# Interface substitutions in a minibinder against an Aromatoleum helix-turn-helix regulator

Target sequence: MDTAMHEAATSKVITLSPQAEAAIVFWSAPMDSMHTAQTVCAVTGMAFNTLTNWRSQGEGPKSVRRGGRAYYRKSDVLAWMQGE

Starting binder sequence: SEEEVRRILEEMERRATSPEDYEHLRRARRLAADLFAAGLPEIALRTARHRYLVFERLRRHRAR

Predicted starting complex, target first:
């Protein structure tokens, strides 16, 4: 059996890109979980400046500010991506 | 499936017309490759599907 191929696939989790890590966290989390703008950008593919500019214009996924940072509920991000 | 993700990315490529479109596509390809290498094809598919929706939304917004 190709243990090296299986081990390599498992070992690649250790070297995951920040975008891949964020996508895994987002999709694995409960629907009511809160996420950073960085995670939302990784999942949606939006540039950070685009997300922040749209937020200031009242567009984009709904957000909540806490301690000077914007947080996004998973369900709100999904609804926004799906056109709701 | 990996084939379904490939089809989604090919559709993005067919529809891409601007530098922003091609940058979105390039990042989407990289992320899909990373998730497949990690053995996470369902997350790769779900991510690609939603990225396609966002890709189209961004394109429509720019067209205004």
């Amino acid at each position: 059996m190709d243990t090296a191929m299986h081990e390599a696939a498992t070992s690649k989790v250790i070297t995951l890109s920040p975008q891949a890590e964020a996508a895994i966290v987002f999709w694995s989390a409960p629907m009511d979980s809160m996420h950073t703008a960085q995670t939302v950008c990784a999942v949606t593919g939006m540039a950070f400046n685009t997300l922040t500019n749209w937020r200031s214009q009242g567009e984009g996924p709904k957000s909540v500010r806490r301690g000077g940072r914007a947080y996004y509920r998973k369900s709100d991000v999904l609804a926004w991506m799906q056109g709701e | 499936s990996e084939e379904e993700v490939r089809r989604i990315l090919e559709e993005m490529e067919r529809r891409a017309t601007s530098p922003e479109d091609y940058e979105h596509l390039r990042r989407a390809r990289r992320l899909a490759a990373d998730l497949f290498a990690a053995g996470l094809p369902e997350i790769a598919l779900r991510t690609a599907r939603h990225r396609y929706l966002v890709f189209e939304r961004l394109r429509r917004h720019r067209a205004r």

The target is a helix-turn-helix transcriptional regulator from Aromatoleum, possibly a single domain of it, and the binder is a 64-residue minibinder. In the starting model, binder helix 2 meets target S17, Q19, A20, I24 and the loop residue G45. Binder helix 3 runs from target I24 and W27, past A42 to M46 and L78 to Q82, to W54 and E59.

All structures and binding effects described here are computed, and none has been tested experimentally. Each variant is made from and compared with the current lead, initially the starting design.

## H61F

H61F, near the end of binder helix 3, is predicted to diminish binding. The histidine lies against target W54 and hydrogen-bonds to target E59. Phenylalanine touches both but cannot form that bond, and binder R27 also loses its bond to the target G45 backbone. The missing polar contacts may account for the loss.

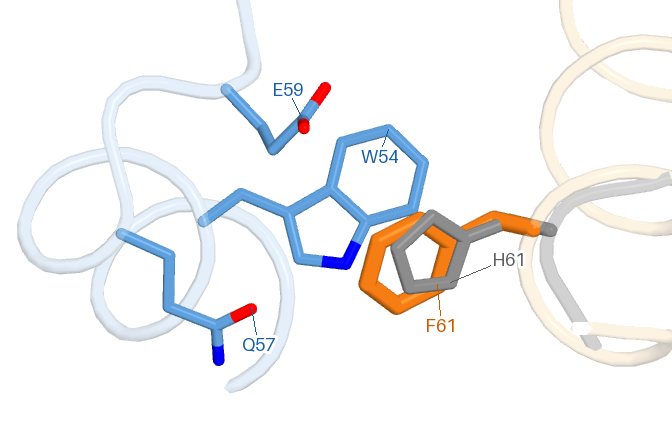
H61F beside target W54, Q57 and E59, with the old side chain in gray, the new one in orange and target residues in blue. Each close-up shows one of several predicted models, with close polar atoms joined by dashes; the text counts only contacts that most of the models share.

## L31V

With L31V in binder helix 2, predicted affinity falls sharply. Leucine spans target Q19 and A20, whereas the shorter valine reaches only Q19. Elsewhere, binder I43 gains contact with target A23 and binder R51 leaves target G45. Reduced reach is a likely cause, perhaps compounded by the lower helix propensity of β-branched valine.

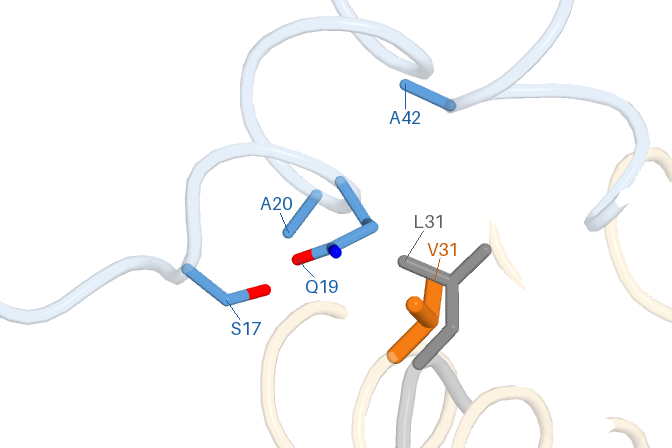
L31V with target S17, Q19, A20 and A42.

## L40F

L40F, in the loop between binder helices 2 and 3, gives a predicted gain and becomes the current lead. Both side chains rest against target I24. The ring may cover this nonpolar residue differently or influence the loop's shape, but no new contact explains the improvement.

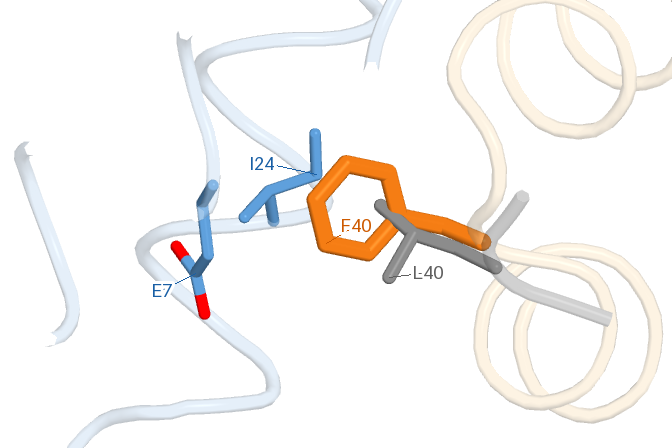
L40F with target E7 and I24.

## D34E, F40L, T47N and H50F

When D34E in helix 2, the loop reversion F40L, and T47N and H50F in helix 3 are combined, computed binding goes down. Binder E34 keeps the hydrogen bond to target S17, adds one to its backbone and touches A20. Binder N47 retains the bond to target W27 and adds one to the V43 backbone, while binder L40 still meets target I24.

Binder F50 extends to target V43, T44 and V77 but gives up histidine's bond to Q82. Binder L53 also loses target Q82, and binder R51 loses target G45. Undoing L40F probably contributes, although the individual effects cannot be separated. Added contacts evidently do not guarantee a gain.

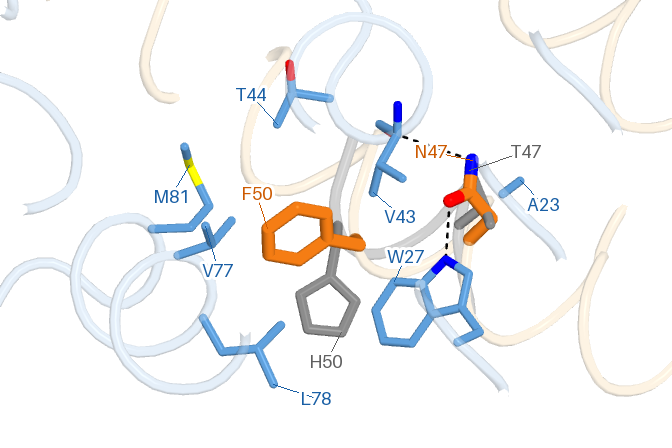
H50F and T47N among target W27, V43, T44, V77, L78 and M81.

## H24Q

H24Q in binder helix 2 leaves predicted affinity essentially unchanged. Histidine rests against target G45, whereas glutamine hydrogen-bonds to its backbone. The two ways of engaging this loop appear comparable, and the current lead keeps H24.

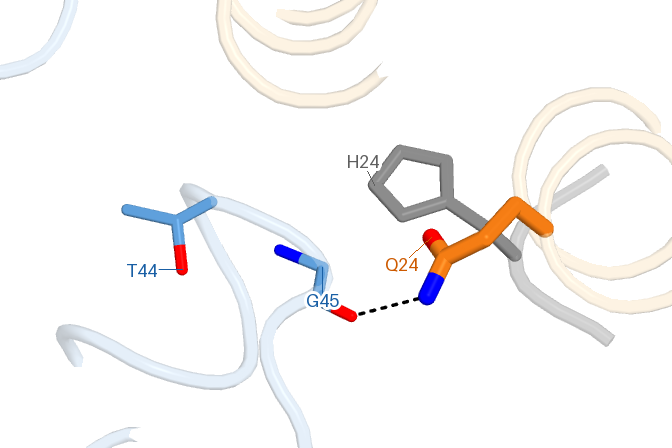
H24Q beside target T44 and G45.

## L53A

L53A in binder helix 3 produces a large predicted loss. Leucine lies across target M81 and Q82, while alanine only grazes M81. The hydrogen bond from binder H50 to target Q82 disappears too. Leucine therefore seems both to cover the nonpolar methionine and to support a neighboring polar contact.

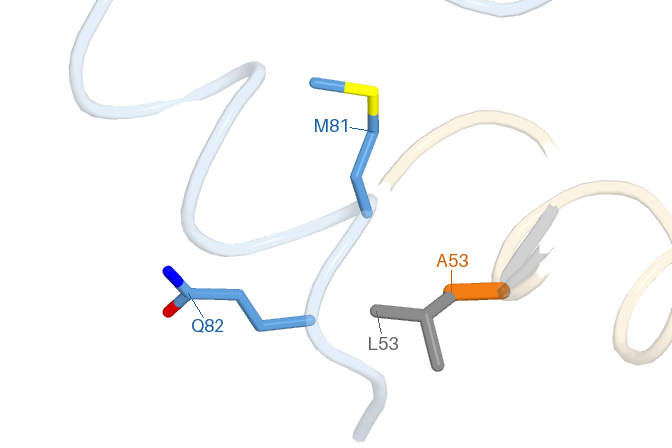
L53A with target M81 and Q82.

## A38N, T47W, H50T and R51T

A38N in helix 2, together with T47W, H50T and R51T in helix 3, is predicted to diminish binding greatly. Binder N38 reaches target I14 and L16, where alanine only brushes L16. Binder W47 exchanges the hydrogen bond to target W27 for contact with V43 and a bond to its backbone.

The short binder T50 keeps target W27 and M81 but loses L78 and Q82. Binder T51 makes a backbone bond to target T44 in place of arginine's broader hold on A42 to G45. Thinner coverage along the middle of helix 3 is a plausible cause, but no single substitution can be blamed.

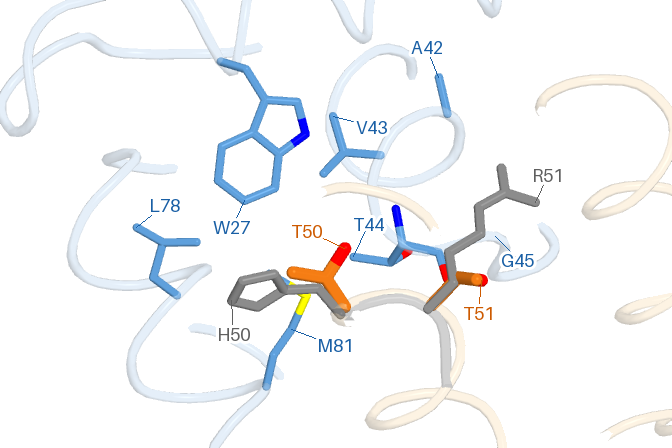
H50T and R51T with target W27, A42 to G45, L78 and M81.

## F40K

Computed binding holds steady with F40K in the binder loop, and the current lead retains F40. Lysine also contacts target I24, presumably through its methylene groups. Because it matches phenylalanine, the earlier advantage over leucine is unlikely to require an aromatic ring.

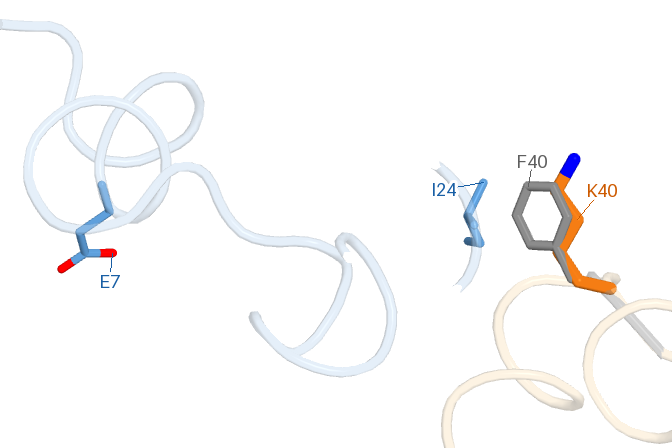
F40K with target E7 and I24.

## V54S

After V54S in binder helix 3, predicted affinity falls. Valine sits among target T44, W80 and M81. Serine keeps T44 and W80 and adds a hydrogen bond to the T44 backbone, but loses M81. In this largely nonpolar setting, the new bond apparently fails to repay the lost hydrophobic contact.

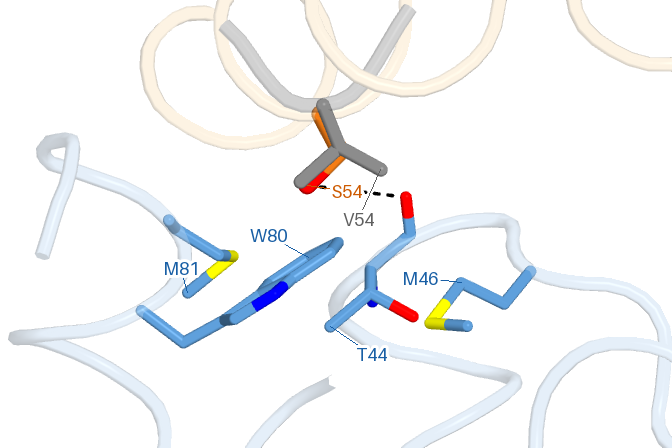
V54S among target T44, M46, W80 and M81.

## L58N

L58N, one turn further along binder helix 3, brings a predicted loss. Leucine contacts target M46 and W54, whereas asparagine makes only glancing contact with W54. Binder R27 also loses its bond to the target G45 backbone. A small polar amide is probably a poor partner for these two hydrophobic side chains.

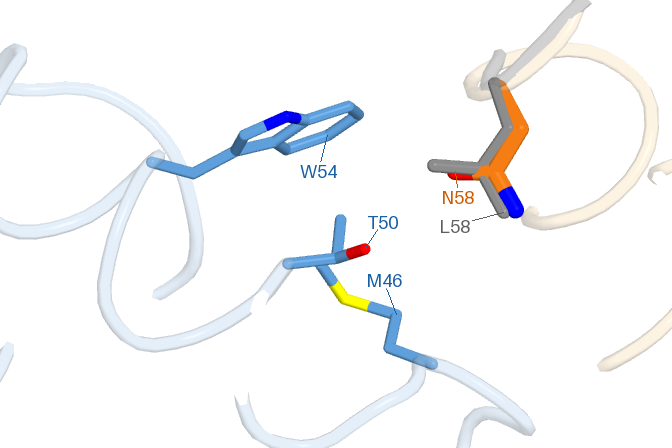
L58N with target M46, T50 and W54.

## E23G, H24Q, D34E and L58M

E23G, H24Q and D34E in helix 2, combined with L58M in helix 3, are predicted to boost binding. All four join F40 in the current lead. Binder position 23 has no persistent target contact before or after, and binder Q24 only skims target G45, which histidine contacts more fully. The longer E34 preserves the hydrogen bond to target S17, adds one to its backbone and touches L16 and A20.

Binder M58 keeps leucine's partners, target M46 and W54. Nearby, binder V54 gains target M46, while binder R51 loses its bond to the target V43 backbone. The extra reach of E34 is an attractive explanation, but D34E also occurs in an earlier losing combination and is never tested alone. The gain belongs to the set.

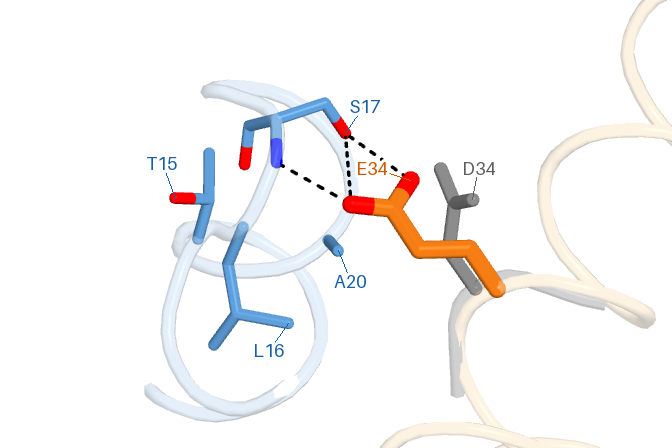
D34E with target T15, L16, S17 and A20.

## R46H

R46H in binder helix 3 makes little difference to computed binding and is not adopted. Arginine and histidine both lie against target W27. Each offers a flat group that can meet an indole ring, which may explain why either serves.

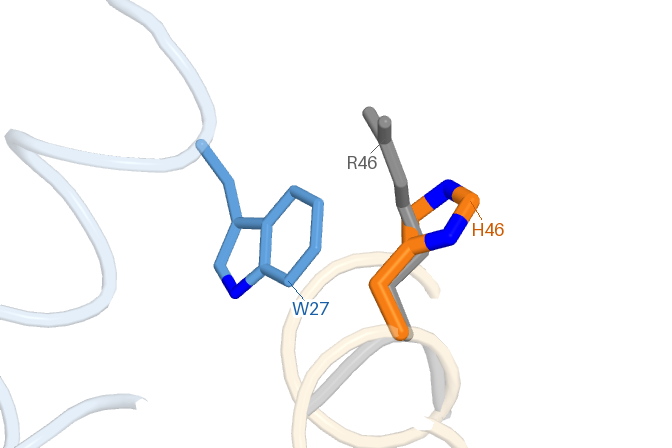
R46H beside target W27.

## M58Y

With M58Y in binder helix 3, computed binding goes down. Methionine bridges target M46 and W54, while tyrosine keeps W54 but trades M46 for T50. Binder R51 regains its bond to the target V43 backbone without rescuing the variant. Taken with L58N, this suggests that position 58 needs a flexible nonpolar side chain that stays in touch with M46.

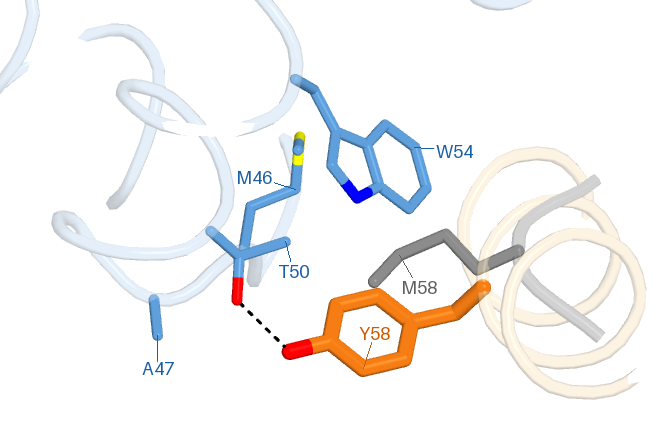
M58Y with target M46, A47, T50 and W54.

## L53W, V54F, R57F and R64H

L53W, V54F and R57F in helix 3, with R64H at the binder's C terminus, make predicted affinity fall steeply. Binder W53 shifts from target M81 and Q82 to W80 and M81, bonding to the M81 backbone. Binder F54 gains target G45 and W54 but loses M81. Binder F57 touches target W54 and W80 without arginine's bond to the W80 backbone, and binder H64 loses a marginal contact with target E59.

Elsewhere, binder Q24 gains a bond to the target G45 backbone, but binder H50 loses target L78 and its bond to Q82, and binder H61 loses target W54. Three clustered aromatic side chains may crowd the interface and displace their neighbors, though their separate effects are unknown.

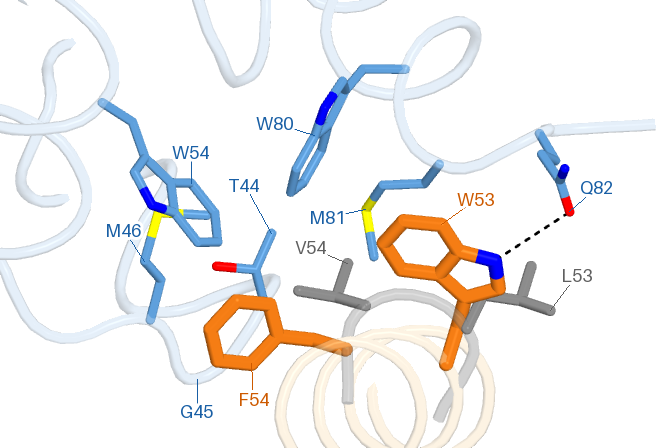
V54F and L53W with target T44 to M46, W54 and W80 to Q82.

## R57Q

Predicted affinity stays about level with R57Q in binder helix 3, so R57 remains. Arginine leans on target W80 and hydrogen-bonds to its backbone. Glutamine loses the packing but bonds to the backbones of both W80 and M81, while binder V54 loses target M46. These changes may roughly cancel.

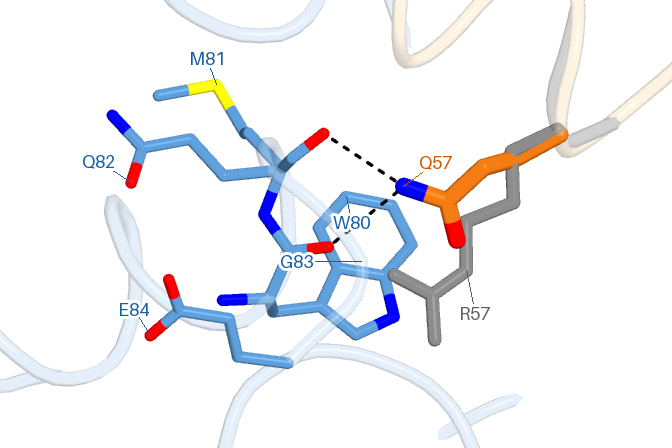
R57Q with target W80 to E84.

## R51I

R51I in the middle of binder helix 3 yields a predicted gain and is carried forward. Arginine bonds to the target A42 backbone and contacts T44 and G45. Isoleucine gives up the bond and fits against V43, T44 and G45.

Binder Q24 now bonds to the target T44 backbone and rests against G45, and binder R27 reaches target A47, although binder H50 loses target L78. A compact hydrophobic residue may suit this surface while letting helix 2 settle closer to the target loop.

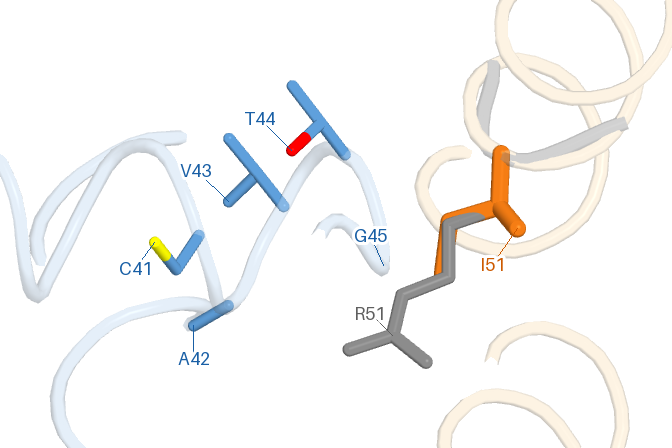
R51I with target C41 to G45.

## The design carrying E23G, H24Q, D34E, L40F, R51I and L58M

The best design overall is: SEEEVRRILEEMERRATSPEDYGQLRRARRLAAELFAAGFPEIALRTARHIYLVFERMRRHRAR

Its six substitutions together give a large predicted gain over the starting design, and its interface is modeled with confidence.

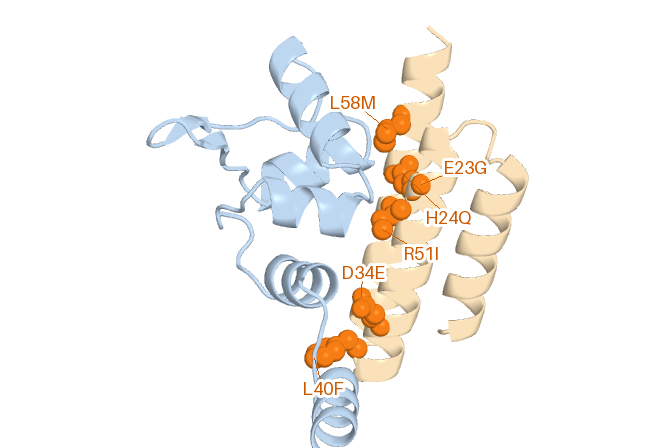
The whole final complex, with the target in pale blue, the binder in pale orange and side chains that differ from the start as orange spheres.

## What the predictions favor

The predictions favor a nonpolar face of moderate bulk on binder helix 3. It places I51 against target V43 to G45, L53 against target M81 and Q82, V54 among target T44, M46, W80 and M81, and methionine or leucine at 58 across target M46 and W54. On helix 2, leucine at 31 supplies the reach to span target Q19 and A20. Binder L35 and I43 cover target I24, but neither is varied.

Polar contacts flank this core. The best model has binder E34 bonding to target S17, binder Q24 and R27 to the target T44 and G45 backbones, binder T47 to target W27, and binder H50 to target Q82, although their individual value is unresolved. Histidine is preferred to phenylalanine at binder position 61, beside target W54 and E59. There is more latitude at binder position 24 (histidine or glutamine), 40 (phenylalanine or lysine), 46 (arginine or histidine) and 57 (arginine or glutamine).

The predictions disfavor shortening binder L31 or L53, placing small polar residues at 54 or 58, using tyrosine at 58 and, on the evidence of one combined variant, clustering aromatics at 53, 54 and 57. A new hydrogen bond appears to be a poor exchange for well-fitted nonpolar contact with target M46 or M81.